# Side-chain swaps in a minibinder for an archaeal protein

The target is an archaeal pyridoxamine 5'-phosphate oxidase putative domain-containing protein.

Target sequence: MVAIPKNVMDLLAAPDAVKVIATVSADGQPHVIAAGTIGAVDPNTMMIGKVLTKVSSDNIKSGKKVAFLVTKGLESYSINAVLKDIQSSGPVYDAVNQKLAGMHLHASELMFFDVTAVFNQGANPEAGKQIA

Starting binder sequence: SNLSPEERAMAMALIAEFAGDNPPAAQILVNALEGNEAEQVEKADANPDFSENTRSFIKYILKEFPSPKDRAFVRDFAKRQLQ

In silico complex, binder last:
């Protein structure tokens, strides 16, 4: 079980950090988007809600491996992960949808991913190093 | 706009998500921000392939960014994401 380091957890929680998911289609085409609901629910688990996604959510269901990127300024980290669970009810689902309701939006599903590796990708000498 | 900094950040992230995963809907948002609002909203409402979230999000952005300056900023941001 791989744990996201505390400084990466803090960056994932920053509202002004750019958060990105990379997925792969059934025929092998990489697809990359920024998304609004990317976050960590605990140090071992990444999450994205199906709010405005289409291609990305389809790719996840056909091939469960994804990569996340979180970037702010010169800090950047990538997170390899594998789909673990899809929820359409429960306390995390309710909390996410409570926040989205103010925007008249609803996540039909939350997708949860087991973290498998974390890398420094920042503009610094440690770029490319696996840190978890 | 009357959004908090956190709400504004979420709205911009969702615009990026929209443009990346549903380019036709994001193009409608861009066109609406350019001044064709009523026509583009009707076009989105009539499209059977668009979800209720898609329609609601277009209307939400138009409501929360009503000034010409805000609309130009949001339009330019959305256009860059569609490239």
């Amino acid at each position: 079980m791989v744990a996201i380091p505390k400084n990466v957890m803090d960056l994932l929680a920053a509202p002004d950090a750019v958060k990105v998911i990379a997925t792969v289609s059934a025929d092998g085409q990489p697809h990359v988007i920024a998304a609004g609901t990317i976050g960590a629910v605990d140090p071992n688990t990444m999450m994205i809600g199906k709010v405005l996604t289409k291609v990305s959510s389809d790719n996840i269901k056909s091939g469960k491996k994804v990569a996340f990127l979180v970037t702010k300024g010169l800090e950047s980290y990538s997170i390899n992960a594998v789909l673990k669970d899809i929820q359409s009810s429960g306390p995390v689902y309710d909390a996410v949808n409570q926040k989205l309701a103010g925007m008249h939006l609803h996540a039909s599903e939350l997708m949860f991913f087991d973290v498998t590796a974390v890398f420094n990708q920042g503009a610094n000498p440690e770029a490319g190093k696996q840190i978890a | 706009s009357n959004l908090s900094p956190e709400e504004r950040a979420m709205a911009m992230a969702l615009i990026a998500e929209f443009a990346g995963d549903n380019p036709p809907a994001a193009q409608i948002l861009v066109n609406a921000l350019e001044g064709n609002e009523a026509e583009q909203v009707e076009k989105a409402d009539a499209n059977p392939d668009f979800s209720e979230n898609t329609r609601s999000f277009i209307k939400y952005i138009l409501k929360e960014f009503p000034s010409p300056k805000d609309r130009a900023f949001v339009r330019d941001f959305a256009k860059r994401q569609l490239q």

All structures and binding outcomes here are computed predictions, and none comes from an assay.

## Helix 1 and the target surface opposite it

Trial 1. The pair p.Met10Gln/p.Asp21Val is predicted to render the binder far less potent at binding than the starting design, which remains the incumbent. Binder Met10 rests against target Gly36 and Met103, while binder Asp21 hydrogen-bonds to target His31, Ser56 and the backbone from Lys54 to Ser56. The variant cannot be placed reliably. Valine's side chain cannot form those bonds, a likely cost, though the swaps are not tested separately.

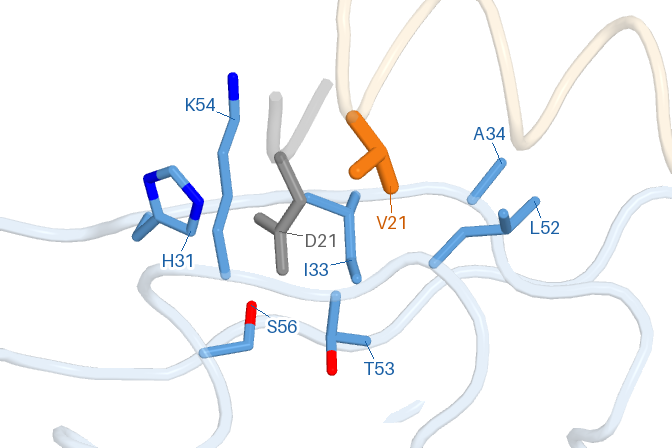
The p.Asp21Val swap, with the old side chain gray, the new one orange, and target residues including His31, Lys54 and Ser56 blue. Dashes in these pictures mark polar contacts in a single prediction; the text follows the consensus of the predictions, so the two can differ.

Trial 2. What is modeled here is p.Ala13Met/p.Leu14Tyr, and it appears to impair binding. Binder Ala13 grazes target Ala34, Ala35 and Gly36, and binder Leu14 nestles against target Gly36, Leu52 and Met103. Both replacements are larger, so crowding is plausible, but there is no dependable structure to confirm it.

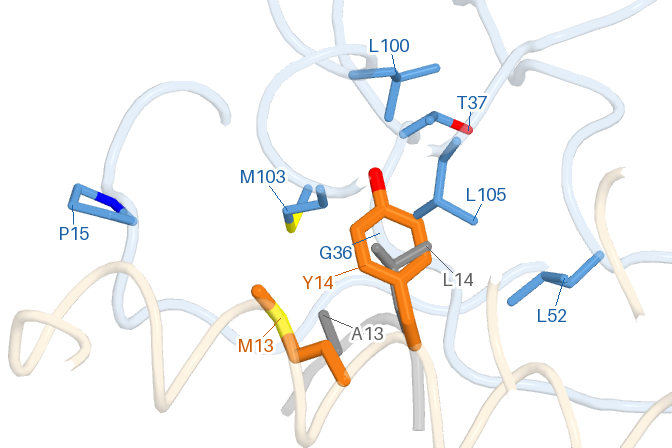
The p.Ala13Met/p.Leu14Tyr swaps with target Gly36, Leu52 and Met103.

Trial 3. What p.Gly20Tyr produces is far weaker predicted binding. Binder Gly20 makes only glancing contact with target His31 and Ile33, and the tyrosine variant has no well-defined placement. There may be too little room for a ring beside this target strand.

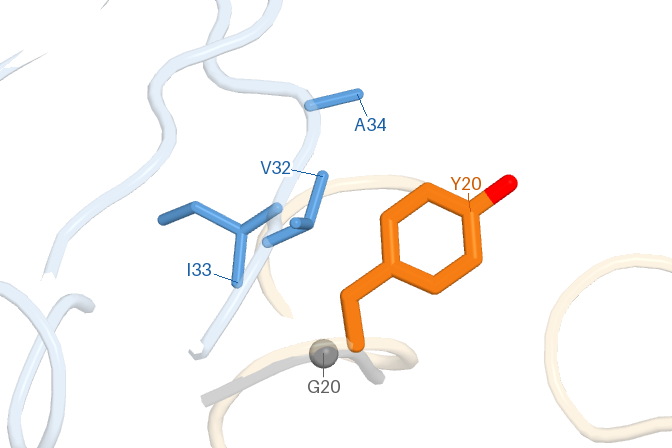
The p.Gly20Tyr swap beside target Val32, Ile33 and Ala34.

Trial 4. Predicted affinity annotation (p.Asp21Glu): improvement over the incumbent. Binder Glu21 keeps the hydrogen bonds to target His31, Ser56 and the Lys54 to Ser56 backbone, while its packing shifts from target Val55 and Ser56 toward Leu52. Elsewhere, the binder's own Ser56 gains contact with target His104. The longer acid may preserve the polar network while letting the binder settle differently. The swap is carried forward.

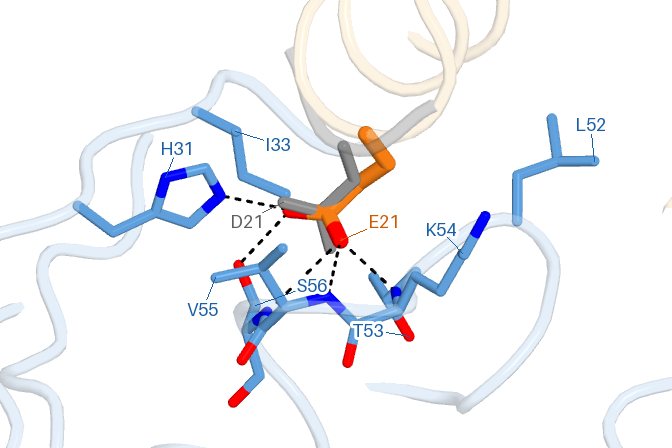
The p.Asp21Glu swap with target His31, Ile33 and Leu52 through Ser56.

Trial 5. As for p.Glu21Ser, the binder ends up binding far worse in the model, and its position on the target is uncertain. Serine can form hydrogen bonds, but its short, neutral side chain probably cannot bridge target His31 and the Lys54 to Ser56 backbone as a carboxylate does.

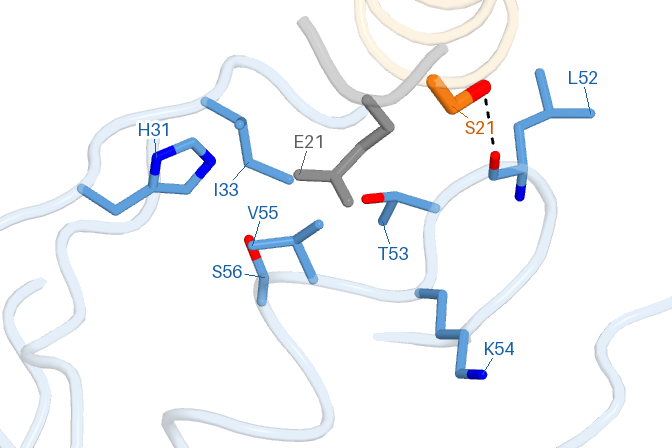
The p.Glu21Ser swap with target His31, Lys54, Val55 and Ser56.

Trial 6. The p.Leu14Trp variant is compared with the incumbent, and its predicted binding is judged far worse. Binder Trp14 retains contact with target Leu52 and Met103, leaves Gly36, and reaches Thr37, Val51, Leu100 and Leu105. However, binder Glu17 loses its backbone hydrogen bond with target Ala34, and binder Glu6 and Ala9 lose contact with target Pro15. The bulky indole seems to gain its contacts by displacing the rest of helix 1.

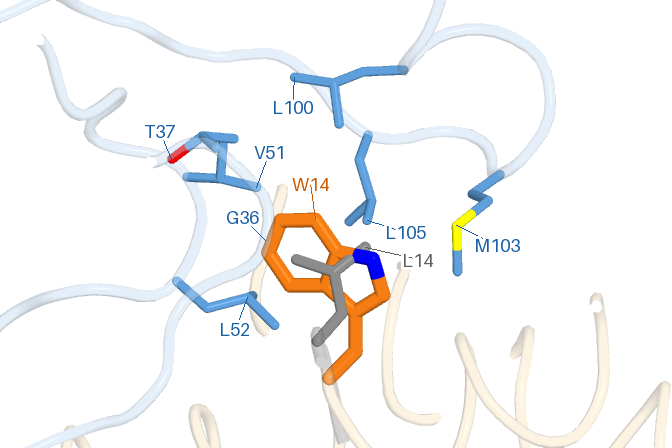
The p.Leu14Trp swap among target Thr37, Val51, Leu52, Leu100, Met103 and Leu105.

## Helices 4 and 1 around target Leu52

Trial 7. The p.Phe57Pro swap may render the binder far less potent at binding than the incumbent, according to the prediction. Binder Phe57, on helix 4, lies against target Leu52 and Leu105. No trustworthy complex emerges with proline, which removes the aromatic surface and tends to disrupt helices. Either effect could contribute.

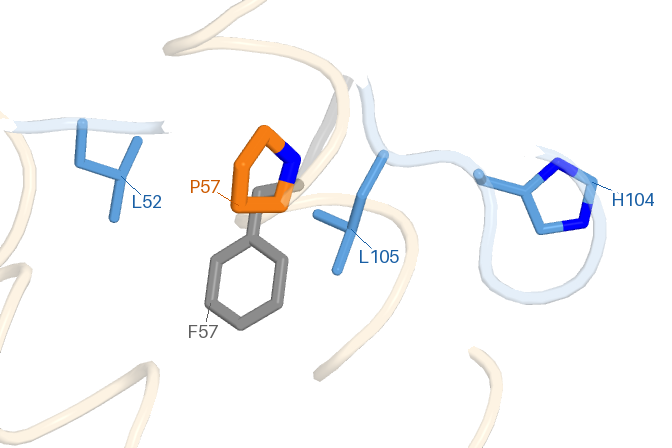
The p.Phe57Pro swap with target Leu52, His104 and Leu105.

Trial 8. The swap modeled in this case is p.Thr54Glu, and it appears to enhance binding greatly. Binder Thr54, also on helix 4, only brushes target Leu52, whereas Glu54 forms a salt bridge with target Lys54. Pairing a long acid with a nearby positive charge is a plausible source of the gain. The incumbent now carries both Glu21 and Glu54.

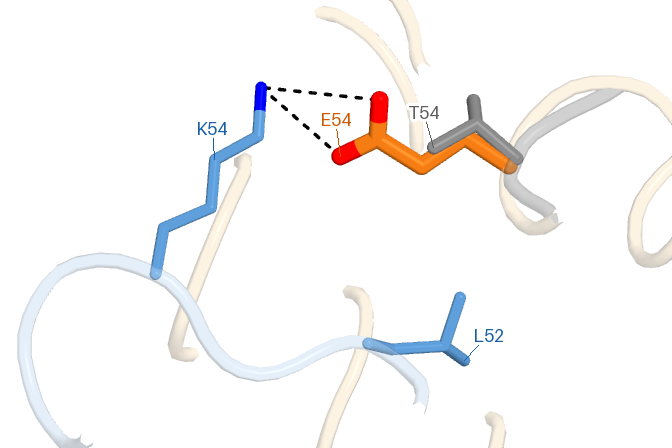
The binder's p.Thr54Glu swap with target Leu52 and Lys54.

Trial 9. What p.Leu14Phe produces is essentially unaltered predicted binding, so the incumbent keeps leucine. Binder Phe14 preserves the contacts with target Gly36, Leu52 and Met103 and adds Thr37, Val51, Leu100 and Leu105, without the losses elsewhere seen with tryptophan. This largely hydrophobic patch seems to accommodate a phenyl ring, although the wider contact brings no clear benefit.

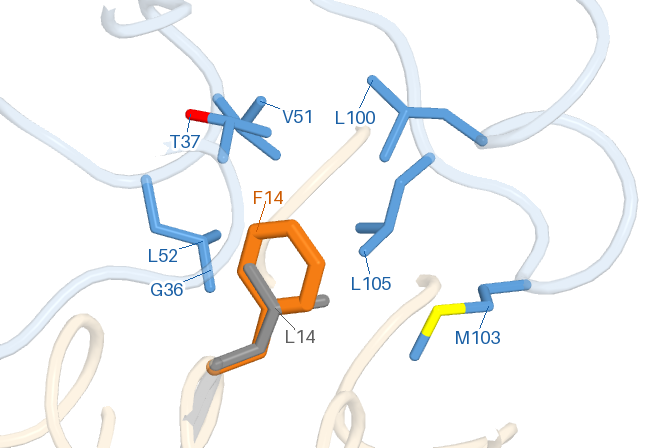
The p.Leu14Phe swap among target Gly36, Val51, Leu52, Leu100 and Met103.

Trial 10. Predicted affinity annotation (p.Ala13Gln/p.Phe57Ile): steep decline from the incumbent. The variant has no reliable docking arrangement. Glutamine may crowd the target's Ala34 to Gly36 stretch, and branched isoleucine may cover target Leu52 and Leu105 less well than phenylalanine does. Their separate contributions are unknown.

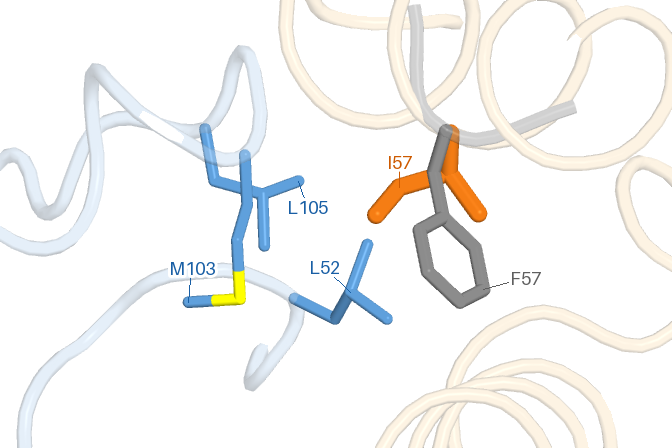
The p.Phe57Ile swap with target Leu52, Met103 and Leu105.

## The beginning of helix 1

Trial 11. With p.Glu6Trp, the binder is expected to end up binding far worse. In the incumbent, binder Glu6 touches target Pro15 and forms a salt bridge with target Lys99. Tryptophan touches both residues but cannot pair with the charge. Contact with target Gly36 also passes from binder Leu14 to Met10, so the penalty may reflect a shifted helix as well as the missing acid.

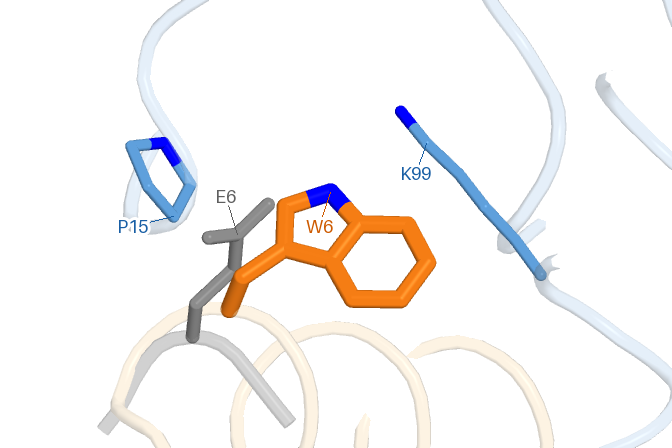
The p.Glu6Trp swap with target Pro15 and Lys99.

Trial 12. The p.Glu6Met/p.Met10Ile variant is weighed against the incumbent, and its computed binding is judged far worse. Methionine cannot reproduce binder Glu6's salt bridge, and isoleucine may fit poorly where the flexible binder Met10 now lies against target Lys99 and Met103. The variant's complex is too uncertain to inspect, and neither swap can be singled out.

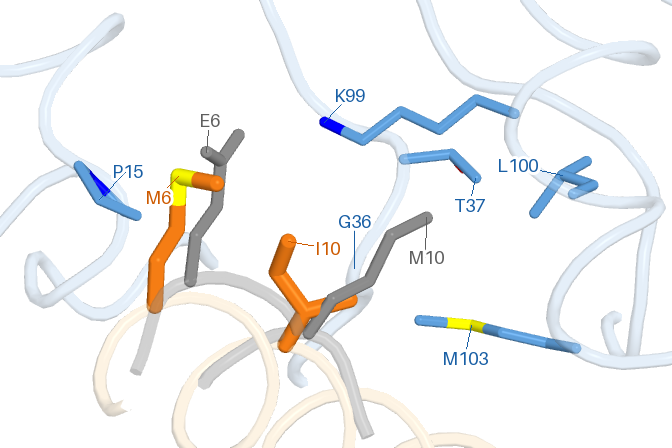
The p.Glu6Met/p.Met10Ile swaps with target Pro15, Gly36, Lys99 and Met103.

## Along the target's loops and backbone

Trial 13. The p.Asn53Trp swap is predicted to leave the binder far less potent at binding than the incumbent. Binder Asn53, on helix 4, hydrogen-bonds to the backbone of target Val51 and His106 and touches Leu105. The tryptophan variant finds no convincing placement. A compact amide can link these target loops in a way that a large indole probably cannot.

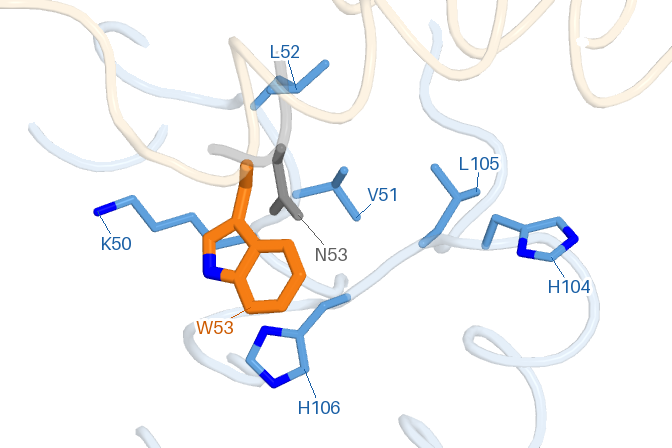
The p.Asn53Trp swap with target Val51, Leu52, Leu105 and His106.

Trial 14. What is modeled next is p.Ala13Ser, and it appears to impair binding severely. Like alanine, binder Ser13 only skims target Ala34, Ala35 and Gly36, while binder Met10 gains contact with target Gly36. These contacts do not explain the drop. Serine's lower helix propensity, or the cost of shielding its hydroxyl from water, might be responsible.

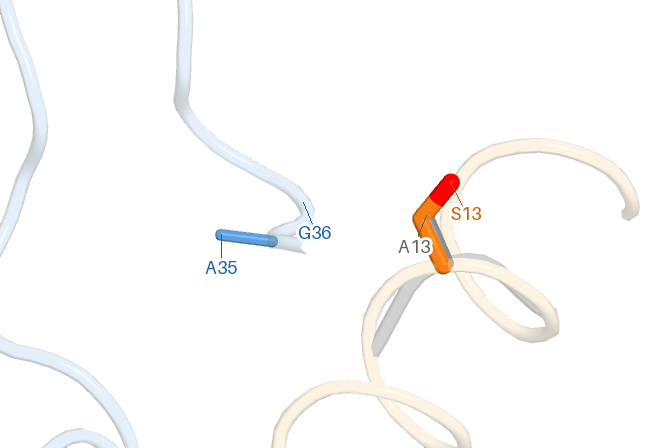
The p.Ala13Ser swap beside target Ala35 and Gly36.

Trial 15. What p.Glu21Leu produces in the model is much weaker binding, with no settled position on the target. Binder Glu21 lies against target Ile33 and Leu52, which might seem to invite a hydrophobic residue. Leucine, however, has no side-chain acceptor for target His31, Ser56 or the adjoining backbone, suggesting that hydrogen bonding matters more here.

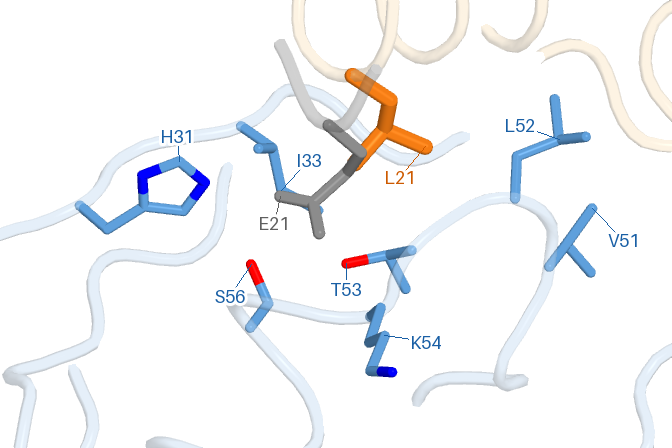
The p.Glu21Leu swap with target His31, Ile33, Leu52 and Ser56.

Trial 16. Predicted affinity annotation (p.Glu7Asp/p.Glu21Asp): improvement over the incumbent. Binder position 7 has no persistent target contact with either acid, and binder Asp21 keeps the hydrogen-bond partners of Glu21. Binder Leu14 gains contact with target Val51, and the backbone of binder Gly20 now bonds to target His31, although binder Glu6 loses its salt bridge to target Lys99.

Both swaps are carried forward. Because trial 4 favors glutamate at position 21 in a different background, and Asp7 is never tried alone, the gain cannot be assigned to either swap.

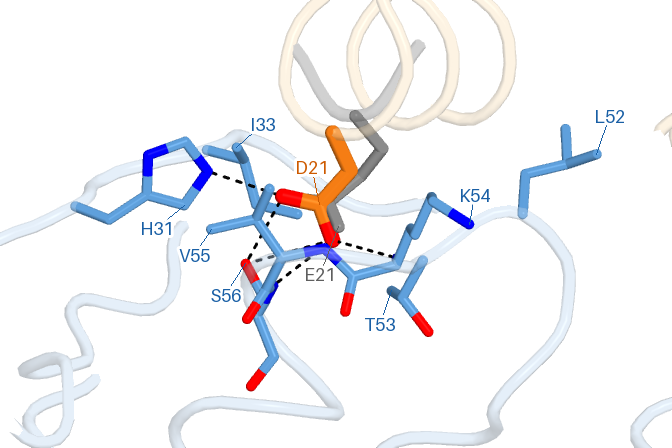
The p.Glu21Asp swap with target His31, Ile33 and Leu52 through Ser56.

Trial 17. As for p.Asp21Ile, the binder ends up with far poorer predicted binding and cannot be docked with confidence. Isoleucine lacks the carboxylate that ties binder Asp21 to target His31, Ser56 and the Lys54 to Ser56 backbone. A target helix begins in this stretch, and the exposed backbone NH groups typical of a helix start would explain the preference for an acid.

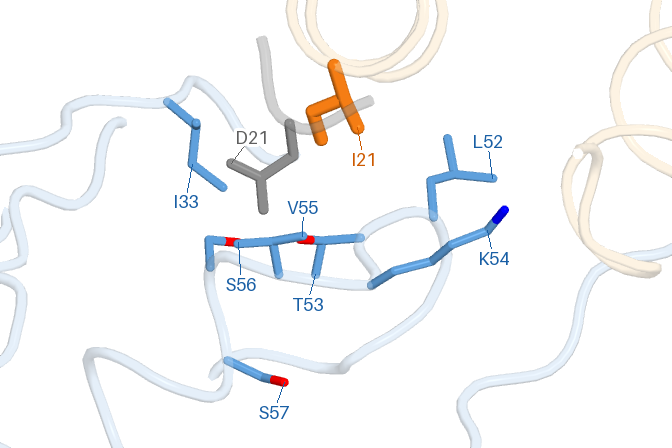
The p.Asp21Ile swap with target Ile33 and Leu52 through Ser57.

Trial 18. The p.Glu54Leu variant is assessed against the incumbent, and its predicted binding is judged far worse. In this incumbent, binder Glu54 only grazes target Leu52, and its earlier salt bridge is not seen. In the variant, binder Leu54 and Asn53 both press against target Leu52, binder Asn22 bonds to that residue's backbone, and binder Asp21 adds a backbone-to-backbone bond with target Val55.

Meanwhile, binder Leu14 loses contact with target Gly36, Val51 and Leu52. That disturbance, perhaps together with the loss of longer-range attraction to target Lys54, may outweigh the new contacts.

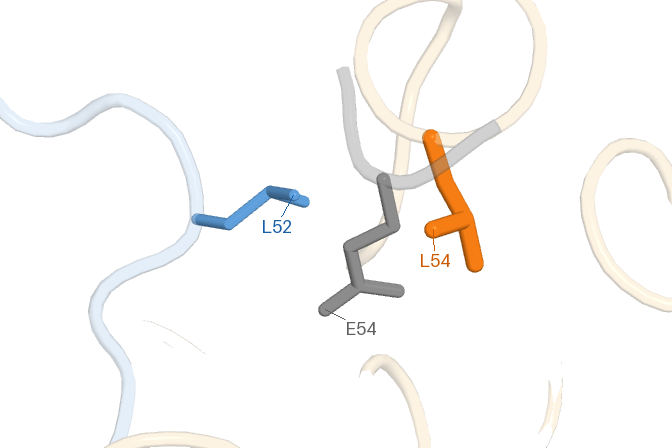
The binder's p.Glu54Leu swap beside target Leu52.

## The whole interface

The best design in the series is the incumbent from trial 16, which is predicted to bind far better than the start and has a confidently modeled interface. It differs from the start by p.Glu7Asp/p.Thr54Glu, since position 21 has returned to aspartate.

Final binder sequence: SNLSPEDRAMAMALIAEFAGDNPPAAQILVNALEGNEAEQVEKADANPDFSENERSFIKYILKEFPSPKDRAFVRDFAKRQLQ

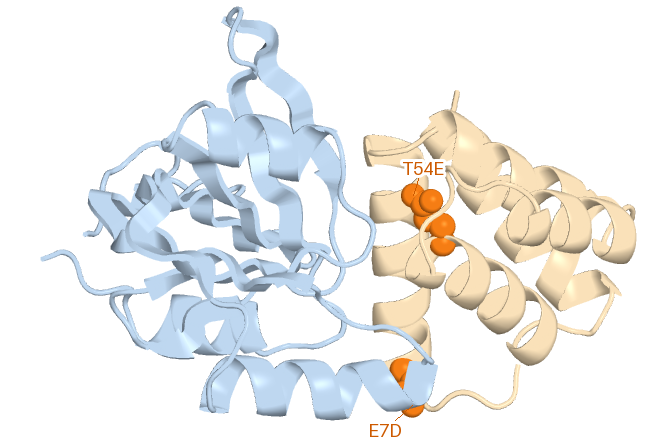
The whole final complex, with the target pale blue, the binder pale orange, and side chains that differ from the start as orange spheres.

The predictions favor a binder that covers the target's hydrophobic Leu52, Met103 and Leu105 and hydrogen-bonds to the surrounding backbone. Binder Met10, Leu14, Phe18, Phe57 and Tyr60 supply that cover. Position 14 accepts leucine or phenylalanine, while tryptophan appears too large, and position 57 fares best with phenylalanine among the variants tried. Phe18 and Tyr60 are never varied, nor is binder Glu17, which bonds to the backbone of target Ala34, Gly36, Leu52 and Thr53, so their roles rest on modeled contacts alone.

Among the binder's polar positions, the predictions favor an acid at 21, either aspartate or glutamate, facing target His31 and Lys54 through Ser56. They also favor asparagine over tryptophan at 53, glutamate over threonine or leucine at 54, and keeping glutamate at 6, although the salt bridges from 6 and 54 do not persist in the final model. Binder positions 13 and 20 do best as alanine and glycine, with even serine disfavored at 13.

The changes to avoid, on these predictions, are neutral replacements for those acids, bulk close to the target's His31 to Gly36 stretch, proline at binder position 57, and swaps that gain local contacts while loosening the fit of helix 1.